# Side-chain replacements in an antibody Fv against a probable nicotinate-nucleotide adenylyltransferase

The target was a probable nicotinate-nucleotide adenylyltransferase.

Target sequence: MTKRIGIFGGTFDPPHLMHLLIAEEALEACELDQVWFLPSYQPPHVQGKKAHTSAEQRAKMVQLAIESNDRFAVNFAEIERKGKSYTVDTFRELKEMYPDDHFYFILGADMVDDLPTWHQIEELCKLTSFIAFKRPGYPESHPDIADVRYIDMPKVDLSSSFLRERLKLGRSCRYFLSDAVINYIKERRLYED

Starting Fv, numbered sequentially along each chain: VH: QVQLQQSGPELVKPGASVKISCKASGYTFTQSIINWVKQRPGQGLEWIGRILPENGVTNYSEKFKGKATLTADKSSSTAYMHLSSLTSVDSAVYFCARLNVLLSISSALEYWGQGTSVTVSS VL: DILLTQSPAILSVSPGERVSLSCRASQSISNFLHWYQQRTNGSPRPLIKYATQLLSGIPSRFSGSGSGTDFTLNINSVESEDIADYFCQQTYIAPSTFGAGTKLELK

Structure prediction before any mutation:
């Protein structure tokens, strides 16, 4: 049976409610069978930015965040490869493993304008379709090289940066983060500066 | 701990077929990609192909299409390689090796079976 | 298919020497290059993955370098247990391929 699989890349530092809502909305709006979270080894396309936690810790938090949903999974390929690794490499592998399945790369509307600059973007477009989730302040872009389907999202300005500051101040993150993720953060003393 | 136990040596006549087994233990079999590698005496290694036991999808080196057939039995946690129409060039040691599907298929083969010797003689 | 050329084919060394084994790819394979050791009558044992990443349990005298087309495995002080065949493998483009190997032997 051919499956329709969303691939949701990100830093997930930490993974939060909007990440889960994006994945769930992609499942329903685009009729996907599963969404696979793909934590990055290093934050892509952000000069001077670095993750506040290790890639392994971020992957563990994603596992905890999604554990109750059997249509979500984590893929560790980018974390395992470390160093220089491109999205096209991941999709080349995925199509080799799952030649009959259809892949949908999920990204924020803020990243769509940059697609033409991605490494081997022409090949990547042959391996996957694109789903963009709308973000406040970012108009829909339709670069010639890629066919991008947009999905609507509730207009909630929730970011990992907001939550990291909240955690630093010792404020409650209940309902922004899963209880399992909150417990992990406390156990490992993450985001305390 | 991860272990791959292969079936014993085979001595066969030209034109025969053999089926080599690779029994896995110490991990969830369906979270594996099983690779098969050929090594002729005094020579290097040749990748034959791989199978994903979860869905049965195989990938073969073109050289081994029609020669090798890979299968997996989830209930016994065993992968198999069937070699057909054997000739002297098929005399070799055959290894199975495992990757974790949650990692990259491009990773190194970390866990190897002990190898199965196949000798084709007239 | 991507051809991997290993050199030298045979390398004779004394214990304690530093050695370098070369693997050259016929086209760029980024860092998708892995190194294996195989002792006589043994199974291959991975040493280095992705050109530079030392696997768990492998002695620190082993290291790897390179990217693109030129790769090197180094042993900074050879021990008698290091006498083996060494193979490189590329996993960048199917089918995966191996080099012909370098035999490391004692003088």
């Amino acid at each position: 049976m051919t499956k329709r699989i969303g691939i949701f890349g990100g830093t997930f530092d930490p993974p939060h409610l909007m990440h889960l809502l994006i994945a769930e909305e992609a499942l329903e709006a685009c009729e996907l069978d599963q969404v696979w979270f793909l934590p990055s080894y290093q934050p892509p396309h952000v000069q001077g930015k670095k993750a506040h936690t290790s890639a392994e810790q971020r992957a563990k938090m994603v596992q905890l965040a999604i554990e109750s949903n059997d249509r979500f999974a984590v893929n560790f390929a980018e974390i395992e490869r470390k160093g220089k690794s491109y999205t096209v490499d991941t999709f080349r592998e995925l199509k080799e493993m799952y030649p009959d399945d259809h892949f949908y790369f999920i990204l924020g509307a803020d990243m769509v304008d940059d697609l033409p600059t991605w490494h081997q973007i022409e090949e990547l477009c042959k391996l996957t379709s694109f789903i963009a989730f709308k973000r406040p302040g970012y108009p829909e872009s339709h670069p010639d090289i890629a066919d991008v389907r947009y999905i609507d999202m509730p207009k909630v300005d929730l970011s990992s940066s907001f939550l990291r500051e909240r955690l630093k101040l010792g404020r409650s993150c209940r309902y922004f983060l899963s209880d399992a993720v909150i417990n992990y953060i406390k156990e490992r003393r993450l985001y305390e500066d | 701990q991860v272990q791959l136990q292969q079936s014993g040596p085979e001595l066969v006549k030209p034109g025969a077929s053999v089926k080599i087994s690779c029994k896995a233990s110490g991990y969830t079999f369906t979270q594996s990609i099983i690779n098969w590698v050929k090594q002729r005496p005094g020579q290097g290694l040749e990748w034959i192909g791989r199978i994903l036991p979860e869905n049965g999808v195989t990938n073969y080196s073109e050289k081994f299409k029609g020669k090798a057939t890979l299968t997996a039995d989830k209930s016994s946690s065993t992968a198999y390689m069937h070699l057909s129409s054997l000739t002297s060039v098929d005399s070799a040691v055959y290894f199975c090796a495992r990757l974790n599907v949650l990692l990259s298929i491009s990773s190194a083969l970390e866990y190897w079976g002990q190898g199965t010797s196949v000798t084709v003689s007239s | 298919d991507i051809l991997l050329t290993q050199s030298p084919a045979i390398l004779s060394v004394s214990p304690g020497e530093r050695v370098s084994l070369s693997c050259r790819a016929s086209q760029s394979i980024s860092n998708f290059l892995h190194w294996y050791q195989q002792r006589t009558n043994g199974s291959p044992r991975p040493l280095i993955k992705y050109a530079t990443q030392l696997l768990s349990g492998i002695p620190s005298r082993f290291s790897g370098s390179g990217s693109g087309t030129d790769f090197t495995l180094n042993i900074n002080s050879v021990e008698s247990e290091d006498i083996a065949d060494y193979f490189c493998q590329q996993t960048y483009i199917a089918p995966s391929t191996f080099g012909a190997g370098t035999k490391l032997e004692l003088k």

All structures and binding effects were computed rather than measured, and they may be mistaken.

## Light Q53T

Light Gln53, in CDR-L2, hydrogen-bonded to the backbone of target Arg81 and rested against target Lys82. In the Q53T variant, the predicted interaction with the target was preserved.

Threonine still touched Lys82, but the backbone bond disappeared, as did a hydrogen bond from light Tyr50 to target Glu80. Neither bond therefore seemed essential. The starting Fv remained the working design.

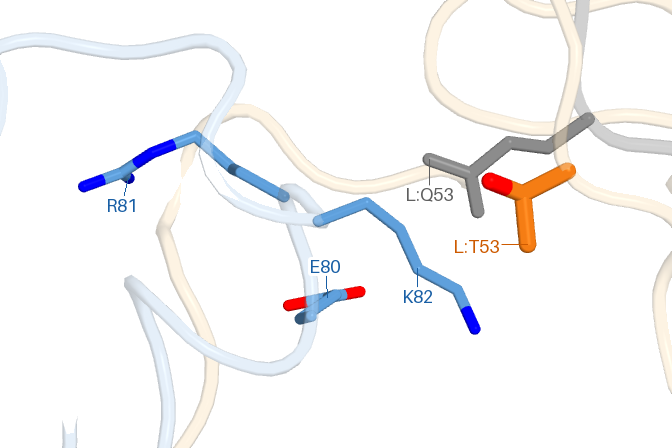
Light Q53T is shown with the old side chain in gray, the new one in orange, and target Glu80, Arg81 and Lys82 in blue. Throughout, dashed lines are the polar contacts of just the one model drawn; the description keeps to bonds found in a majority of the models.

## Heavy R50H and V101Y

This mutant combined R50H in CDR-H2 with V101Y in CDR-H3. Heavy Arg50 lay against target Glu96 and formed a salt bridge with it, while heavy Val101 only grazed target Met97. In the prediction, the double mutant looked like a step backward.

It could not be placed reliably on the target and was set aside. Histidine, shorter than arginine and mostly neutral, would probably have sacrificed the salt bridge, but the bulk of the tyrosine could also have been responsible.

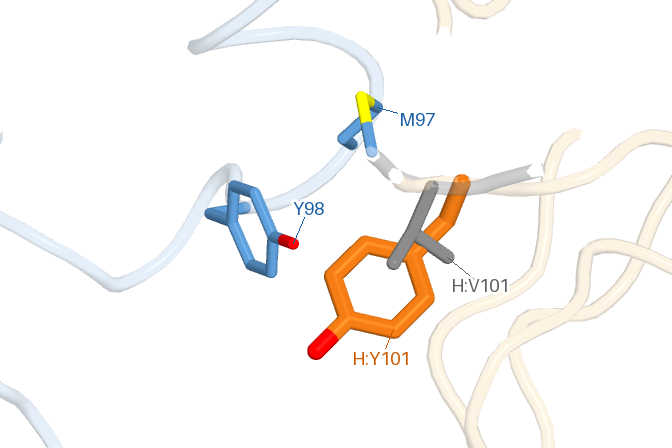
Heavy V101Y is shown with target Met97 and Tyr98.

## Heavy S106R

Heavy Ser106, in CDR-H3, made a hydrogen bond to target Glu93. The S106R replacement was predicted to favor complex formation.

Arginine lay against Glu93 without that bond, and heavy Ser104 lost its contact with target Ala77. These contacts did not explain the gain, although a longer polar side chain may have covered this acidic part of the target better. S106R entered the working design.

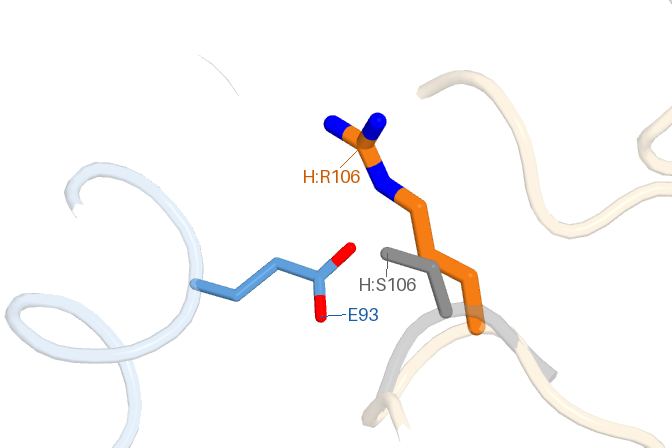
Heavy S106R is shown with target Glu93.

## Heavy S107D

The neighboring heavy Ser107 hydrogen-bonded to target Glu80. With S107D, predicted binding worsened sharply.

No dependable bound structure emerged. Aspartate would have put a negative charge beside the Glu80 carboxylate while removing a hydrogen-bond donor, which probably turned an attraction into a repulsion. The working design kept Ser107.

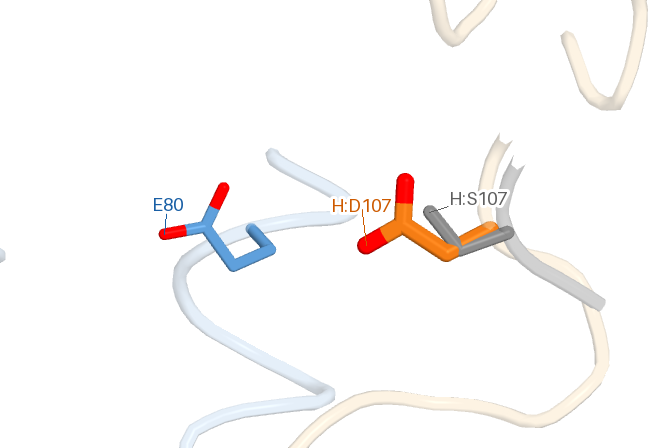
Heavy S107D is shown with target Glu80.

## Light Y50E

Light Tyr50, in CDR-L2, laid its ring against target Glu80 and Arg81 and hydrogen-bonded to Glu80. For Y50E, the predicted outcome was a large loss of affinity.

The mutant's position on the target was too uncertain to assign contacts. Glutamate offered no broad ring to cover the two target side chains, and repulsion from Glu80 plausibly outweighed any attraction to Arg81. The replacement was dropped.

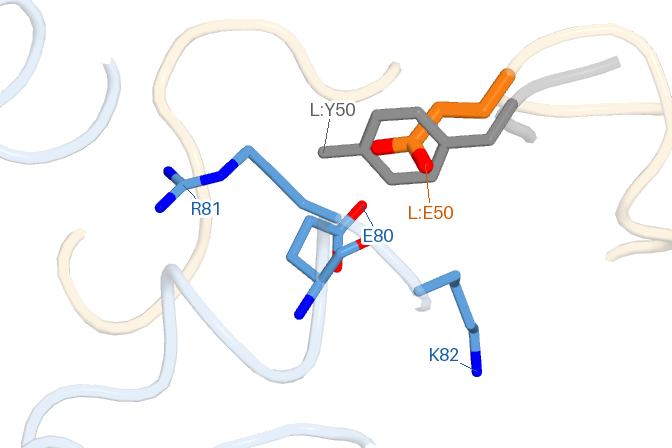
Light Y50E is shown with target Glu80, Arg81 and Lys82.

## Heavy R106N

Heavy Arg106 of the working design rested on target Glu93. The R106N variant kept about the same predicted affinity.

Asparagine made a hydrogen bond to Glu93. Because a neutral amide did about as well as arginine, positive charge was unlikely to be the whole reason for the earlier gain over serine. Both residues reach farther than serine, which may have mattered more. Arg106 stayed in the working design.

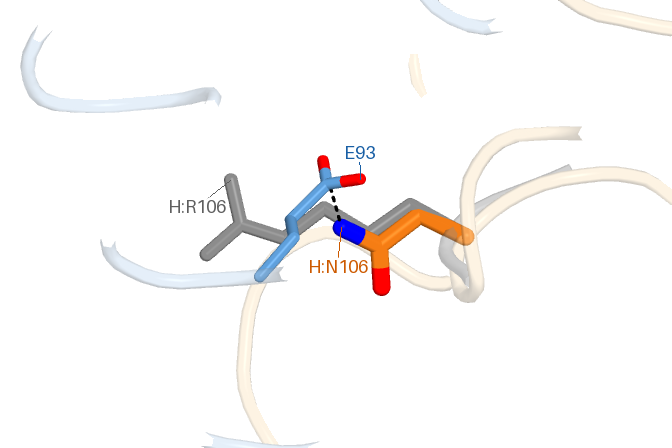
Heavy R106N is shown with target Glu93.

## Heavy L103V

Heavy Leu103, in CDR-H3, leaned on target Glu80. In the L103V variant, the modelled interaction was essentially unchanged in strength.

Valine maintained the contact with Glu80, suggesting that a smaller aliphatic group sufficed there and that the extra carbon of leucine contributed little. The working design was left as it was.

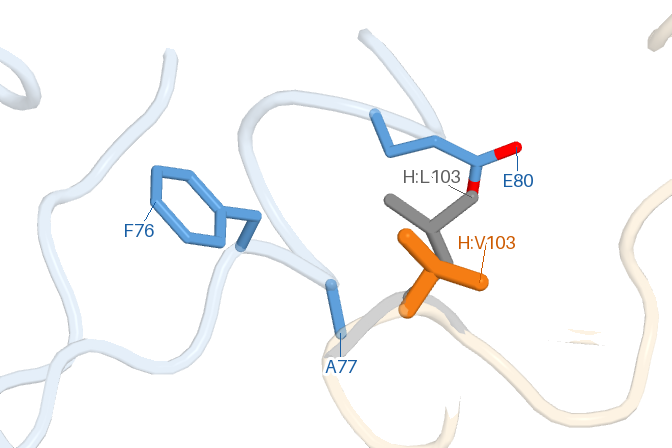
Heavy L103V is shown with target Phe76, Ala77 and Glu80.

## Heavy L103F and light N31E

Heavy L103F was paired with light N31E in CDR-L1. Heavy Leu103 contacted target Glu80, whereas light Asn31 merely brushed target Arg81 and Lys82. As modelled, this mutant looked like an improvement.

Phenylalanine reached target Phe76 as well as Glu80, and heavy Ile105 gained a hydrogen bond from its backbone to target Glu93. Light Glu31 made only a glancing contact with target Gly83. Added packing between aromatic rings offered a plausible explanation, but neither replacement was examined alone, so the credit belonged to the pair. Both joined S106R in the working design.

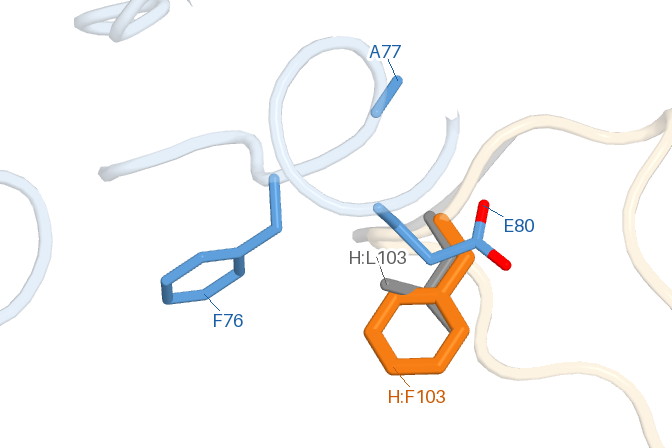
Heavy L103F is shown with target Phe76, Ala77 and Glu80.

## Heavy I105A

Heavy Ile105, in CDR-H3, nestled against Glu93, Glu96 and Met97 on one face of a target helix, with its backbone bonded to Glu93. I105A was predicted to disfavor complex formation.

Alanine retained the backbone bond and the Met97 contact but no longer packed against either glutamate. The methylene groups of glutamate provide nonpolar surface, and the loss probably reflected a methyl group's inability to cover them. Ile105 was retained.

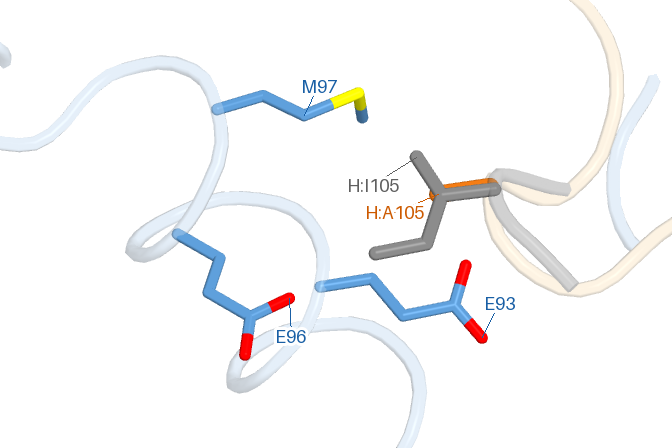
Heavy I105A is shown with target Glu93, Glu96 and Met97.

## Heavy S104K

Heavy Ser104, also in CDR-H3, touched target Arg81, hydrogen-bonded to target Glu93 and bonded through its backbone to target Glu80. The computed consequence of S104K was much poorer binding.

The complex could not be modelled with confidence. Although the nearby glutamates might have attracted lysine, serine sat between two helical segments of the target, where there was probably no room for a long side chain. Repulsion from Arg81 may have contributed. The mutant was discarded.

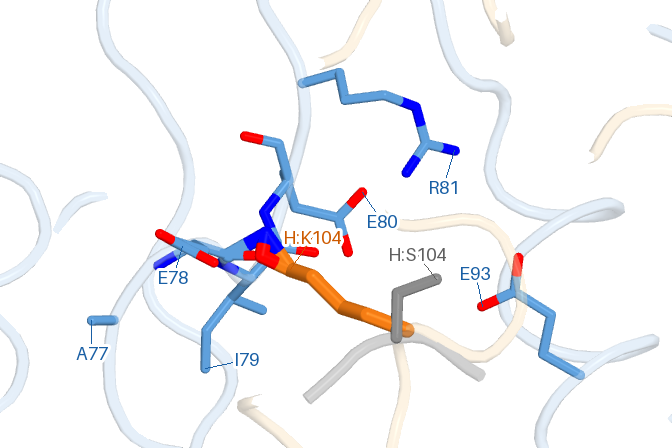
Heavy S104K is shown with target Ala77, Glu78, Ile79, Glu80, Arg81 and Glu93.

## Heavy N55Y

Heavy Asn55, in CDR-H2, hydrogen-bonded to the backbone of target Met97. The prediction for N55Y was a loss of affinity.

Tyrosine gave up that bond and settled against target Lys3 and Tyr98. Heavy Arg106 gained a salt bridge to target Glu96, but heavy Ser104 lost its contact with target Arg81, and heavy Ile105 lost its backbone bond to target Glu93. The new contacts apparently failed to repay the missing bonds and the altered seating of CDR-H3. The working design kept Asn55.

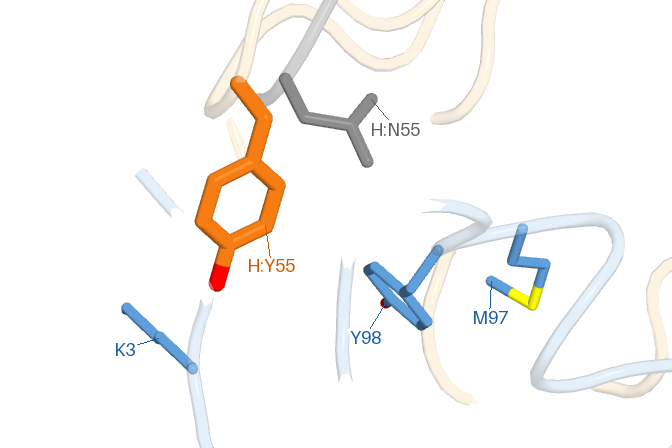
Heavy N55Y is shown with target Lys3, Met97 and Tyr98.

## Heavy S104R

S104R replaced the heavy-chain serine that linked target Glu80 and Glu93 and lay against target Arg81. This variant lost a great deal of predicted affinity.

No trustworthy arrangement of the complex was obtained. Arginine can pair well with carboxylates, yet like lysine it is long and positive. The two results suggested crowding, repulsion from Arg81, or both, without distinguishing between them. Ser104 stayed.

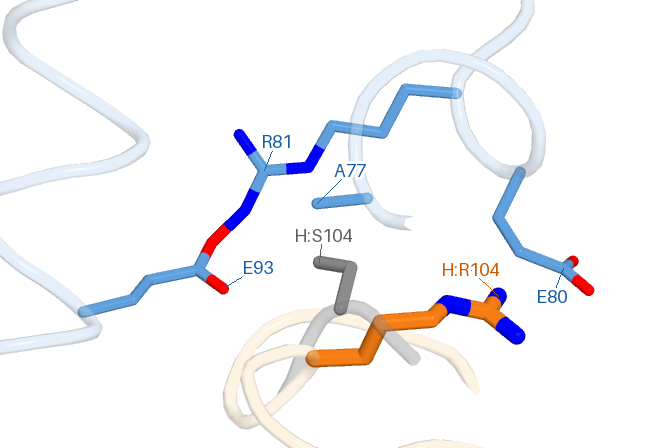
Heavy S104R is shown with target Ala77, Glu80, Arg81 and Glu93.

## Heavy N59G and I105F

N59G in CDR-H2 accompanied I105F in CDR-H3. In the working design, heavy Asn59 only skimmed target Glu96, while heavy Ile105 fitted against target Glu93, Glu96 and Met97. In the double variant, the predicted interaction was weakened.

Glycine made no persistent contact. Phenylalanine kept the backbone bond to Glu93 and touched Glu93 and Met97, but not Glu96. A flat ring may have matched the helix less well than a branched chain, or glycine may have loosened its own loop. The effects could not be separated, and neither replacement was kept.

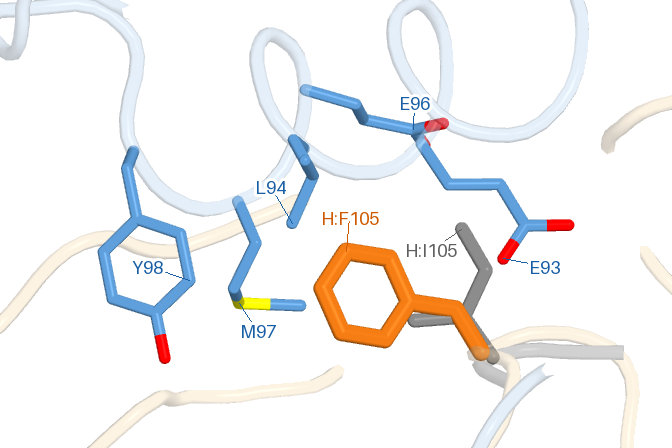
Heavy I105F is shown with target Glu93, Leu94, Glu96, Met97 and Tyr98.

## Heavy I105K

I105K put lysine in place of the heavy-chain isoleucine that contacted target Glu93, Glu96 and Met97. In the prediction, this mutant looked like a large step backward.

Its contacts could not be established reliably. Despite the two glutamates, this site appeared to call for nonpolar packing, and partly burying a charged amine beside Met97 would have been costly. The working design again kept Ile105.

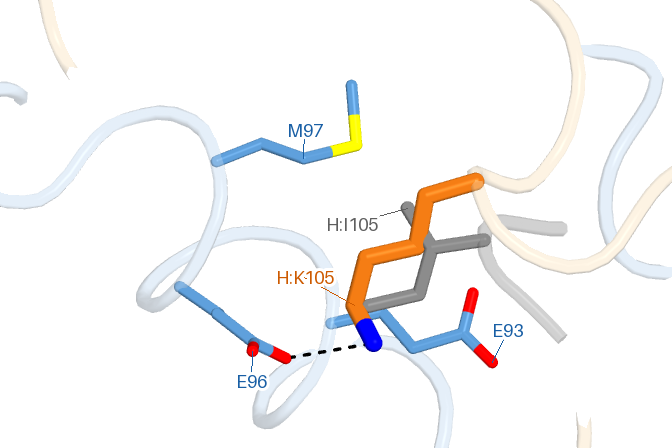
Heavy I105K is shown with target Glu93, Glu96 and Met97.

## Light Y50F

Y50F removed only the hydroxyl of light Tyr50, which hydrogen-bonded to target Glu80 while the ring covered Glu80 and target Arg81. The replacement was computed to favor complex formation.

Phenylalanine preserved both packing contacts without the hydrogen bond. Light Gln53 gained a bond to the backbone of Glu80, while heavy Leu102 lost a backbone-to-backbone bond with target Ala77. Together with Y50E, this suggested that the ring was the valuable part. The hydroxyl may have cost more to strip of water than its bond returned. Y50F was carried forward.

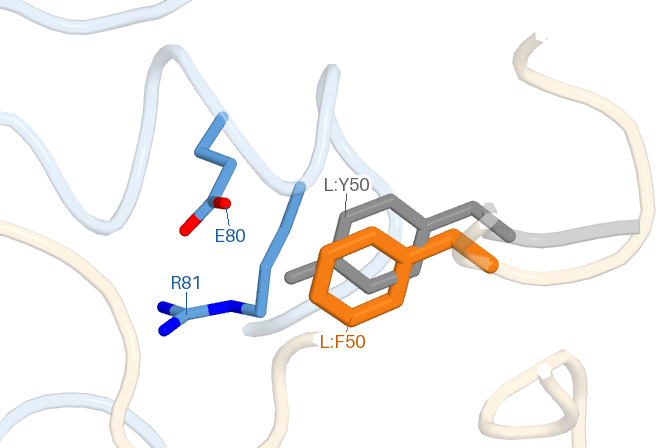
Light Y50F is shown with target Glu80 and Arg81.

## The resulting design

The best design carried heavy L103F and S106R with light N31E and Y50F. Its predicted binding was far better than that of the starting Fv, although its interface was modelled with only moderate confidence.

Final Fv: VH: QVQLQQSGPELVKPGASVKISCKASGYTFTQSIINWVKQRPGQGLEWIGRILPENGVTNYSEKFKGKATLTADKSSSTAYMHLSSLTSVDSAVYFCARLNVLFSIRSALEYWGQGTSVTVSS VL: DILLTQSPAILSVSPGERVSLSCRASQSISEFLHWYQQRTNGSPRPLIKFATQLLSGIPSRFSGSGSGTDFTLNINSVESEDIADYFCQQTYIAPSTFGAGTKLELK

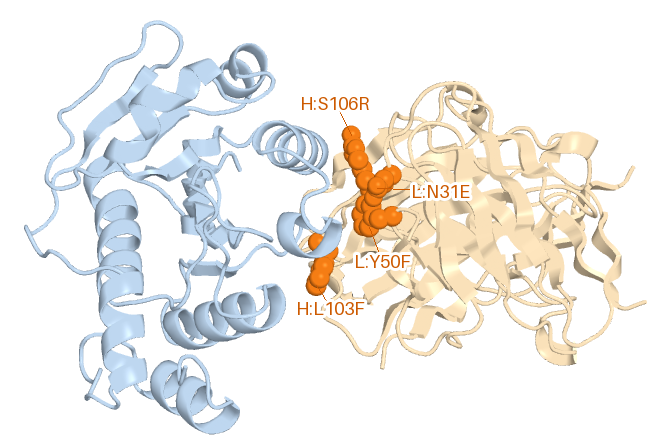
The whole final complex is shown with the target in pale blue, the binder in pale orange, and the side chains that differ from the start as orange spheres.

## What the predictions favored

CDR-H3 carried much of the modelled interface. The predictions favored small, polar serine at heavy 104, branched, nonpolar isoleucine at heavy 105, and a neutral hydrogen-bond donor at heavy 107 facing target Glu80. At heavy 106, arginine and asparagine served about equally beside target Glu93. Heavy 103 accepted each hydrophobic residue tried, and phenylalanine, favored in combination with light Glu31, extended its reach to target Phe76. At light 50, an aromatic ring over target Glu80 and Arg81 was preferred, best without a hydroxyl.

Around this core, heavy Asn55 bonded to the target backbone and fared better than tyrosine, while light 53 tolerated threonine. The final model also retained the backbone pairing of heavy Leu102 with target Phe76 and salt bridges from heavy Arg50 to target Glu96 and from light Lys49 to target Glu80, although none was tested in isolation.

The predictions argued most strongly against acidic residues at heavy 107 or light 50, and against long, positive side chains at heavy 104 or 105. Trimming heavy 105 to alanine was also disfavored. On this glutamate-rich surface, an opposite charge appeared to be no substitute for a side chain that fitted.